# Designing a minibinder for a Lachnospiraceae HPt domain-containing protein

The target is an HPt domain-containing protein from unclassified Lachnospiraceae.

Target sequence: MTVQEFYEEVGGDYNDIMSRLRTEERIKKFAGMFTRDESYNTLIRCVNEGDADEAFRAAHTMKGMCQNMAFTRLYQSSHAITEILRGKDMDGAKQMLDTVTEDYNIVIAGIQKLLA

Starting minibinder: MSEEERRRIFEFLMRPMKEELEKAERSGDPDEDEVIFERIILLMKKDYKDEGLGPHDSELQELYPEILKELIKWVDEDEEEEEEEIEEEEEEE

In silico complex, binder last:
Amino acid sequence: MTVQEFYEEVGGDYNDIMSRLRTEERIKKFAGMFTRDESYNTLIRCVNEGDADEAFRAAHTMKGMCQNMAFTRLYQSSHAITEILRGKDMDGAKQMLDTVTEDYNIVIAGIQKLLA
Amino acid sequence: MSEEERRRIFEFLMRPMKEELEKAERSGDPDEDEVIFERIILLMKKDYKDEGLGPHDSELQELYPEILKELIKWVDEDEEEEEEEIEEEEEEE
């Protein structure tokens, strides 16, 4: 799987990330580091526990990582849940979790294929 | 945020990042790429907790892709400048 094919599969912006990171080797390295971050797990746990502040911090971090990696699809759902959590709408956040999880799993599965 | 404020904040965030990269280079750390990405993530995690930056969390977060791009350019170009300086010294001999 090429890096360009990877970005197409996960709903990302290949040209944007190439302009920022300059090499595909660096993109692969940062993709691996993305998979090791705990923000997604923290987000899921804190929304289910009703911890609005920690859920917001996790969502905000995930949004920023997606922006840096040009994961446009996951960025959009992360941004949406970040704003829901900013308003402390915990029912809305729970309703959004399926969308965030779908987009996140697409990225993680894509990275596993890319680095295999 | 005004263009001048954006530039000032950008430089404020860039300076400690450059210092960390220079420290890593002096210590012989071979993976500047991982240092850059790790520090960007740490800054994002801290900027919400820093009440001085809290009202601007979305605008600050938009700066991190630019900071990342400039740090990578700075590291790559610093290597080019170092090679050029060596070539100039050899020519003067």

Every structure and binding change described here is a computer prediction, not a measurement.

## 1. Y48->S and D57->S

In the starting design, our first parent, binder Y48 rests against the target's F56 and R57. Binder D57 contacts target H60 and forms a salt bridge with R86. Should these substitutions be avoided?

Not necessarily: predicted binding is about the same, and the parent stays. S48 still reaches target R57, while S57 only grazes H60 and R86. Neither the aromatic ring nor the salt bridge seems essential, though the two changes could offset each other.

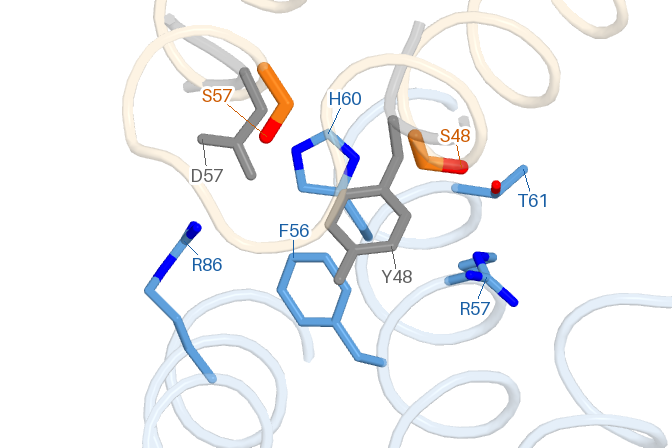
Binder Y48->S and D57->S near target F56, R57, H60, T61 and R86, with old side chains gray, new ones orange and target residues blue. Dashes in these pictures mark polar contacts in a single prediction; the discussion ignores those that don't recur across predictions.

## 2. D33->E and K69->H

Binder D33 touches the target's F30 and forms salt bridges with R26 and K29, while binder K69 lies against target R20. What happens to binding when both change?

Predicted binding falls sharply, and the mutant has no reliable placement on the target. Glutamate keeps the charge, so its extra length may be a problem, but K69->H could equally be responsible.

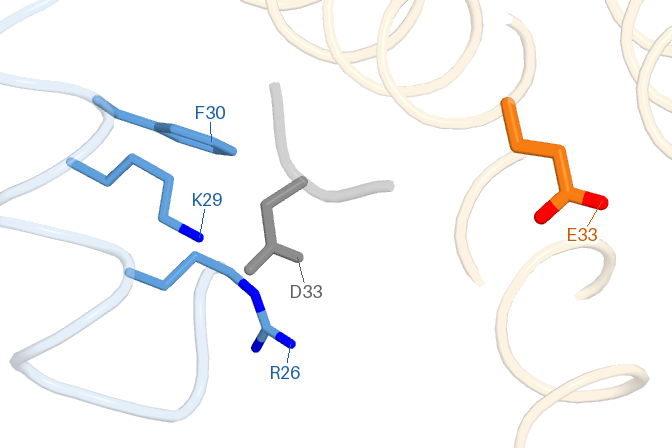
D33->E overlaid on the parent's pose, beside target R26, K29 and F30.

## 3. E38->K and D57->N

Binder E38 contacts the target's M33, and binder D57 pairs with target R86. Are these substitutions likely to reinforce the interaction?

No, it is predicted to be badly undermined, with no dependable bound arrangement. Since the first mutant tolerates losing D57's charge, suspicion leans toward putting lysine near a target surface rich in positive residues.

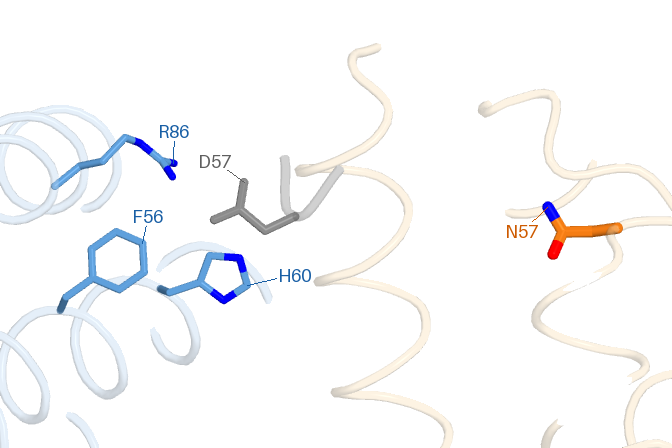
D57->N overlaid on the parent's pose, beside target F56, H60 and R86.

## 4. D33->Y and E34->Y

Binder D33 bridges to the target's R26 and K29, and its neighbor E34 touches target K29 and M33. Would two tyrosines disrupt binding?

Yes, predicted binding is severely disrupted, and how the chains would meet is unclear. Trading two acids for bulky rings probably sacrifices both charge complementarity and fit.

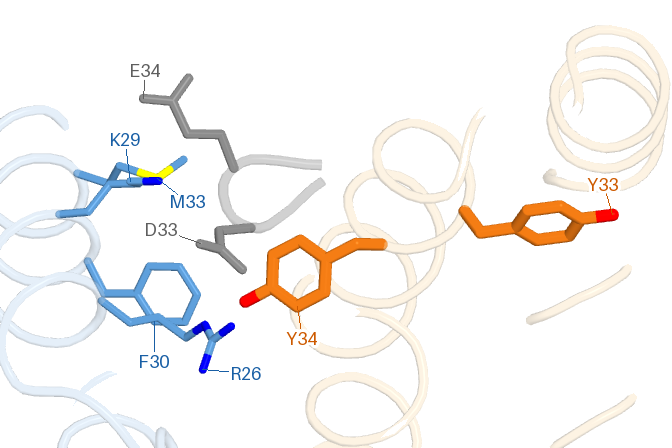
D33->Y and E34->Y overlaid on the parent's pose, beside target R26, K29, F30 and M33.

## 5. Y48->S and P65->V

Binder Y48 contacts the target's F56 and R57, while P65, in the binder's third helix, sits against target R20, Q67 and N68. Should this pair be avoided?

No, it boosts predicted binding, and this mutant becomes the parent. V65 keeps proline's partners, S48 keeps only target R57, and binder Q61 loses its hydrogen bond to target K63, so the contacts don't explain the gain. Valine may steady the helix by restoring a backbone hydrogen bond donor, though it isn't tested alone.

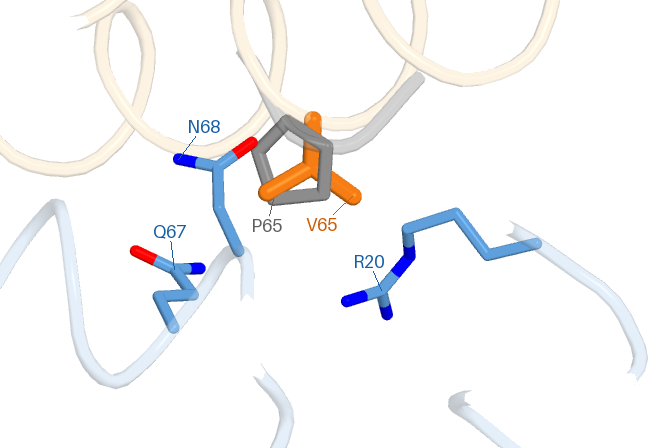
P65->V beside target R20, Q67 and N68.

## 6. D33->N, F37->K, D57->N and E62->D

Binder F37 nestles among the target's F30, M33 and M69. Binder D33 pairs with target R26 and K29, D57 now pairs with K63 and R86, and E62 skims Q67. How does binding respond?

It is predicted to plunge, leaving no credible pose. Placing lysine in a greasy patch looks costly, as does neutralizing two salt-bridging acids, but their effects can't be separated.

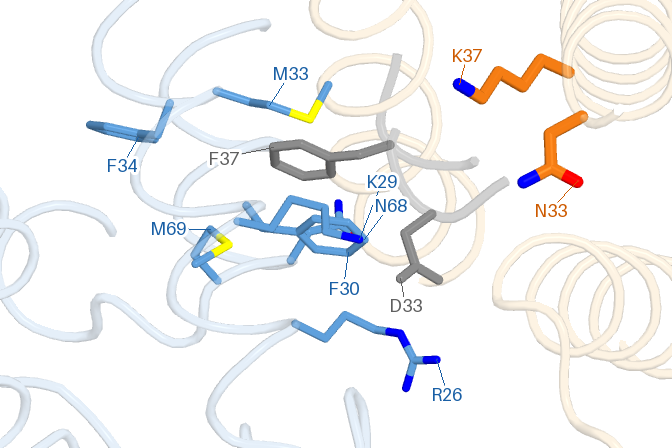
D33->N and F37->K overlaid on the parent's pose, beside target R26, K29, F30, M33, F34, N68 and M69.

## 7. E34->K, I40->V, L53->A and L68->F

Binder E34 touches the target's K29 and M33, I40 grazes N68, L53 lies against F56 and H60, and L68 meets R20 and L21. Is this set likely to strengthen the interaction?

No, the prediction is much weaker. Binder F68 reaches target L21, F30 and N68, but K34 loses K29, V40 makes no consistent contact, and A53 only brushes F56 and R86. Binder Q61 also loses its hydrogen bonds to target H60. Thinner packing and a charge reversal near K29 may both contribute.

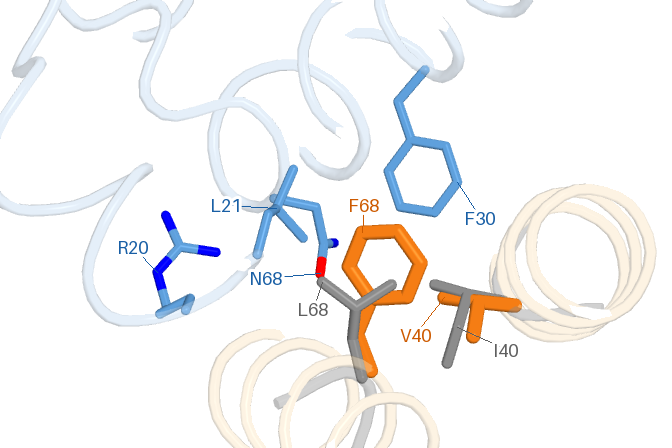
L68->F and I40->V near target R20, L21, F30 and N68.

## 8. E34->V, G52->L, V65->I and L68->F

Binder E34 contacts the target's K29 and M33, V65 contacts R20, Q67 and N68, and L68 contacts R20 and L21. Binder G52 has no regular partner. Would these substitutions disturb binding?

Yes, predicted binding drops. I65 keeps the same neighbors, F68 again reaches target L21, F30 and N68, and L52 finds no steady partner. Binder V34 and D31 both lose packing against target K29, which may matter more than anything the larger side chains add.

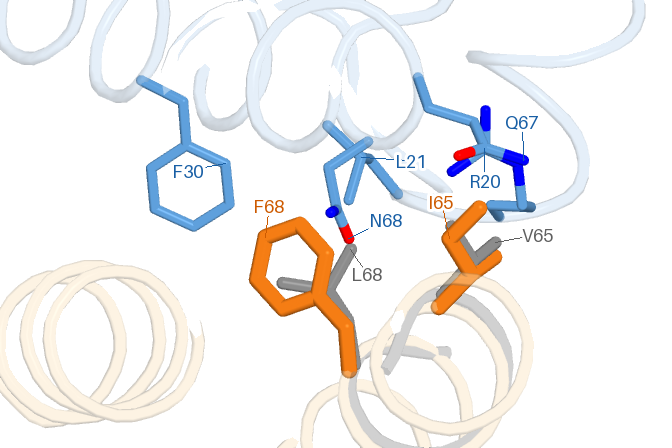
L68->F and V65->I near target R20, L21, F30, Q67 and N68.

## 9. K45->E, K49->R, Q61->I and L68->D

Binder K45 forms a salt bridge with the target's D37 and touches T61. Binder K49 contacts target R57, Q61 hydrogen bonds to H60, and L68 meets R20 and L21. Should this combination be avoided?

Yes, predicted binding collapses, and no trustworthy complex emerges. Plausible causes include an acid facing target D37, another beside hydrophobic L21, and an isoleucine unable to make glutamine's hydrogen bonds.

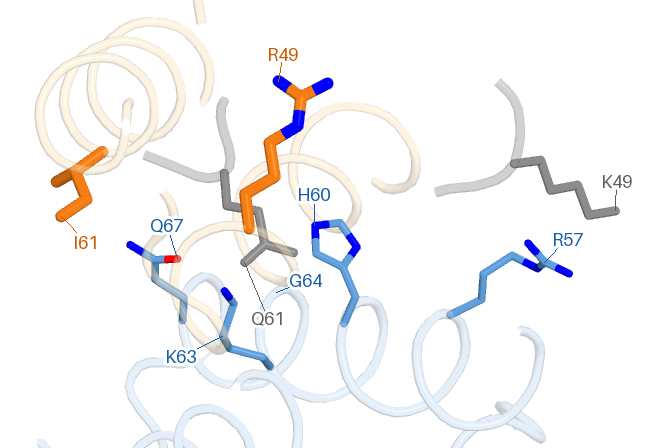
Q61->I and K49->R overlaid on the parent's pose, beside target R57, H60, K63, G64 and Q67.

## 10. F37->V and E62->Y

Binder F37 covers the target's F30, M33 and M69, whereas binder E62 only brushes target Q67. What becomes of binding?

Predicted binding decreases steeply. V37 retains target F30 and M33 but no longer reaches M69, and Y62 remains peripheral. An underfilled hydrophobic patch is the likelier explanation, although the tyrosine can't be cleared.

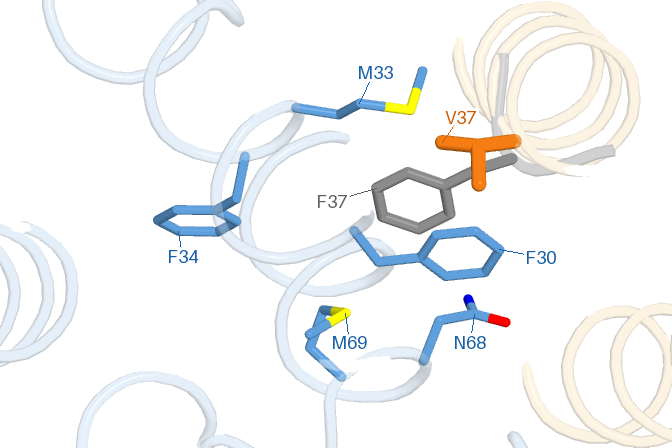
F37->V beside target F30, M33, F34, N68 and M69.

## 11. M44->Q and D76->R

Binder M44 lies over the target's G64 and M65, and binder D76 forms salt bridges with target R22 and R26. Is this pair likely to reinforce the interaction?

No, it is expected to weaken greatly. Q44 hydrogen bonds to target N68 and the G64 backbone but leaves M65, while R76 puts positive charge next to target R22. The new bonds apparently can't repay the lost packing and salt bridges.

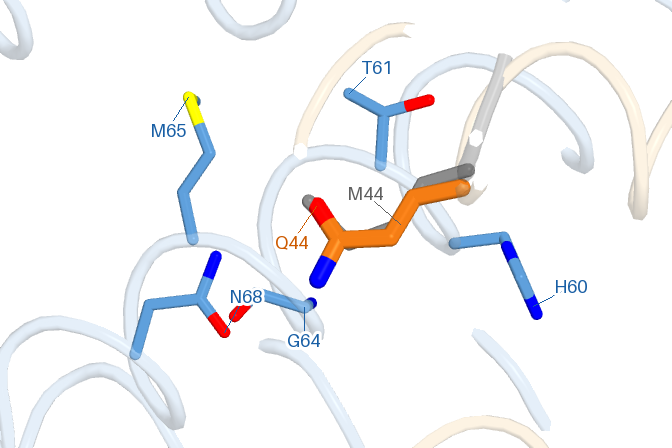
M44->Q beside target H60, T61, G64, M65 and N68.

## 12. F37->M, E62->R, L68->K and I72->E

Binder F37 contacts the target's F30, M33 and M69, L68 contacts R20 and L21, and I72 spans L21, R22, R26 and F30. Binder E62 skims target Q67. Would this set disrupt binding?

Yes, drastically, according to the prediction, and the binder's position becomes uncertain. Charges at 68 and 72 probably suit the target's nonpolar L21 and F30 poorly. With so much changed, methionine at 37 can't be judged.

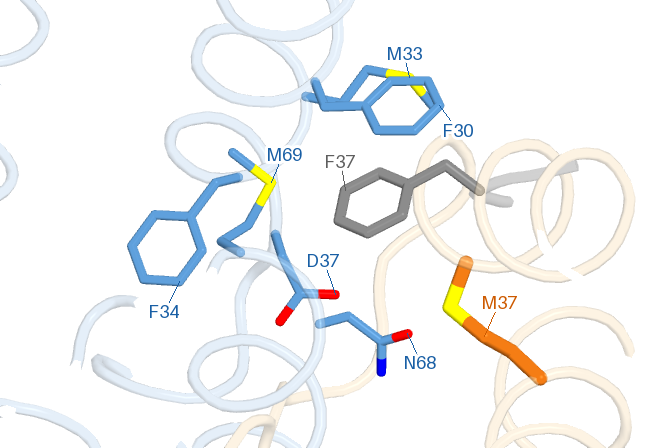
F37->M overlaid on the parent's pose, beside target F30, M33, F34, D37, N68 and M69.

## 13. D33->I and V65->T

Binder D33 pairs with the target's R26 and K29 and touches F30. Binder V65 sits against target R20, Q67 and N68. Are these substitutions best avoided?

Yes, predicted binding declines. I33 still contacts target R26 and F30, but both salt bridges are gone. T65 keeps R20 and hydrogen bonds to N68, seemingly too little to compensate.

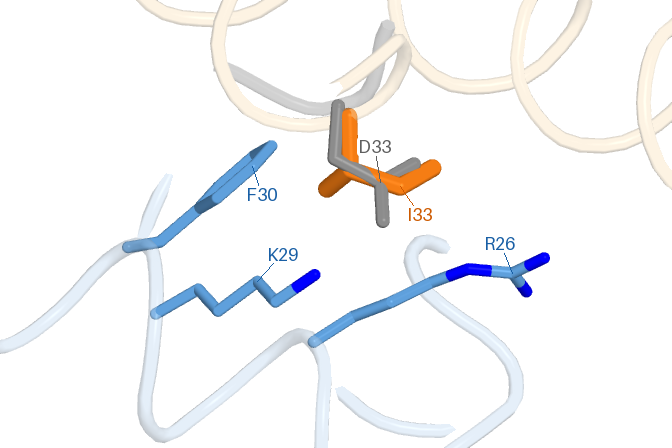
D33->I beside target R26, K29 and F30.

## 14. M44->K and L53->Q

Binder M44 contacts the target's G64 and M65, while L53, in a binder loop, leans on target F56 and H60. Where does this pair leave binding?

Far lower, in the prediction. K44 keeps only target G64, and Q53 just grazes F56 and R86. As with glutamine at 44, the M65 contact disappears, suggesting a preference for nonpolar side chains at one or both positions.

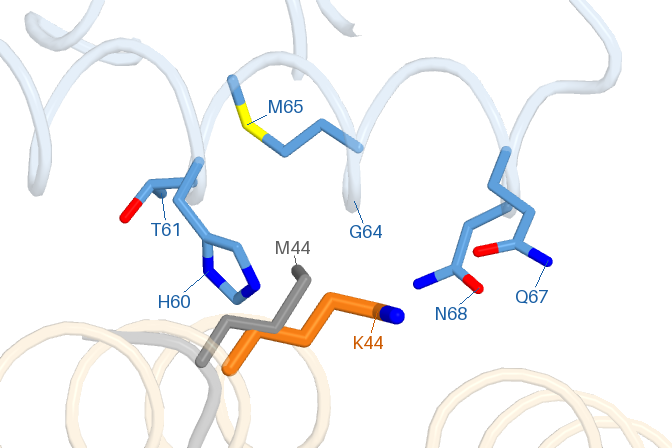
M44->K beside target H60, T61, G64, M65, Q67 and N68.

## 15. D31->S and Y64->Q

Binder D31 forms a salt bridge with the target's K29, and binder Y64 lightly touches target N68. Are these substitutions likely to tighten the interaction?

No, they are predicted to loosen it considerably. S31 loses the salt bridge, Q64 stays marginal, and binder F37 slips off target M69. The missing charge pair may be responsible, or position 64 may need hydrophobic bulk to support the binder's helices.

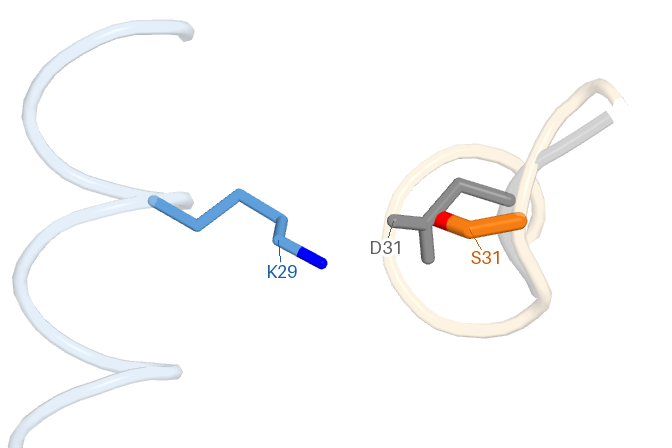
D31->S beside target K29.

## 16. D31->Q, D33->G, E38->D and D76->N

Binder D31, D33 and D76 supply salt bridges to the target's R22, R26 and K29, while binder E38 brushes target M33. Would changing all four upset binding?

Yes, the predicted loss is large, with no convincing docked structure. This basic patch loses its salt-bridge partners all at once, and glycine may also loosen the binder's second helix.

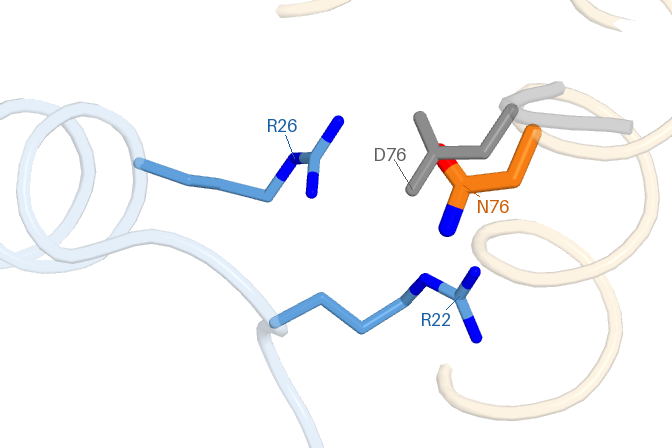
D76->N overlaid on the parent's pose, beside target R22 and R26.

## 17. M44->I, D47->V, S58->D and Y64->L

Binder M44 contacts the target's G64 and M65, S58 grazes K63, and Y64 grazes N68. Binder D47 has no consistent partner. Should this set be avoided?

No, predicted binding improves, and this mutant becomes the parent. I44 keeps target G64 and M65 and adds T61, while D58 forms a salt bridge with K63. V47 and L64 only skim the target, but binder S48 now hydrogen bonds to target H60 and T61. Closer packing and the new polar contacts probably help, though no single substitution can take the credit.

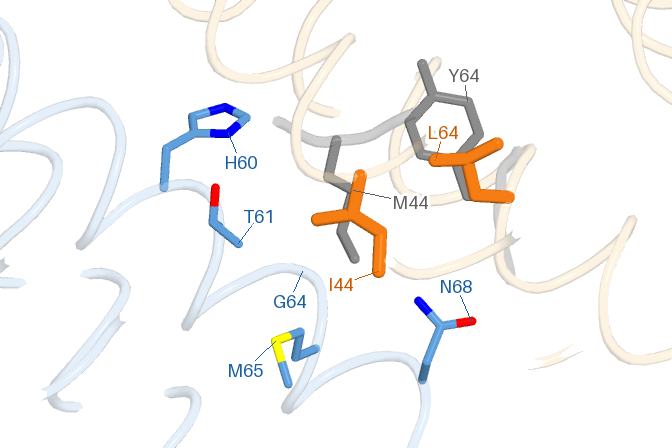
M44->I and Y64->L near target H60, T61, G64, M65 and N68.

## 18. D31->E, I44->A, Q61->L and K73->H

Binder D31 pairs with the target's K29, I44 covers T61, G64 and M65, Q61 hydrogen bonds to H60, and K73 brushes R22. What happens to binding?

It is predicted to fall a long way, with no well-defined pose. Alanine probably leaves a gap at 44, and leucine can't supply glutamine's hydrogen bonds, though the other substitutions may contribute.

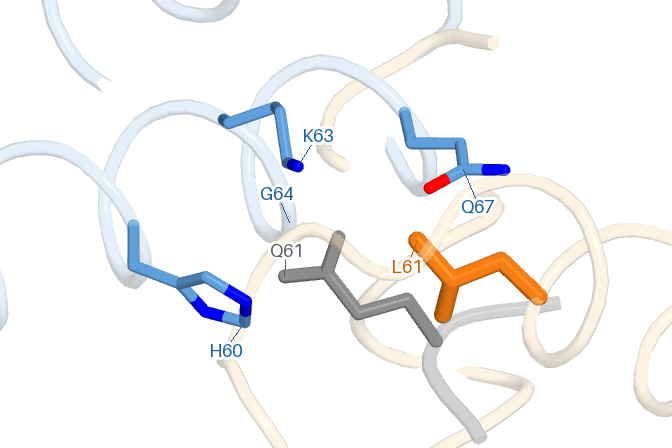
Q61->L overlaid on the parent's pose, beside target H60, K63, G64 and Q67.

## What this target wants

The best design is mutant 17, which carries M44->I, D47->V, Y48->S, S58->D, Y64->L and P65->V. It is predicted to bind better than the start, with a confidently modelled interface.

Final sequence: MSEEERRRIFEFLMRPMKEELEKAERSGDPDEDEVIFERIILLIKKVSKDEGLGPHDDELQELLVEILKELIKWVDEDEEEEEEEIEEEEEEE

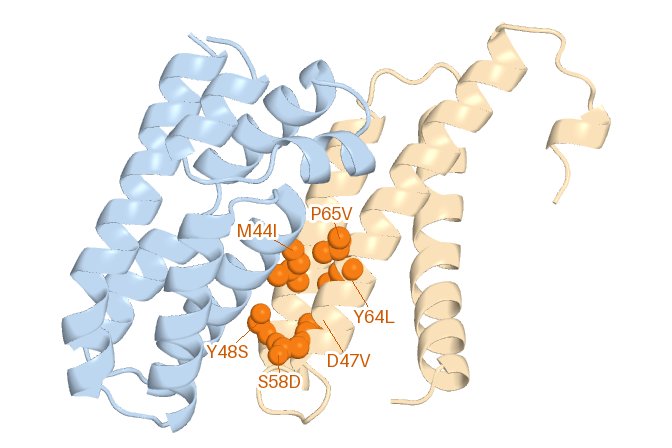
The final complex, with the target pale blue, the binder pale orange and side chains that differ from the start as orange spheres.

Since substitutions always come in groups, the lessons for individual positions are inferences. The predictions favor a hydrophobic center: binder F37 against target F30, M33 and M69, I44 against T61, G64 and M65, and L68 and I72 against L21 and F30. Binder L53 adds packing with target F56, and V65 with R20, Q67 and N68.

Around that center, they favor complementary charges. Binder aspartates 31, 33 and 76 face the target's R22, R26 and K29, with E34 alongside. Binder D58 meets target K63, and K45 meets target D37. Binder S48 and Q61 provide hydrogen bonds around target H60, while the salt bridge from D57 to target R86 looks more negotiable.

The predictions argue against smaller or polar side chains at binder positions 37, 44 and 53, charges at 68 and 72, nonpolar replacements for Q61, and removing or reversing the acids that face the target's R22, R26 and K29.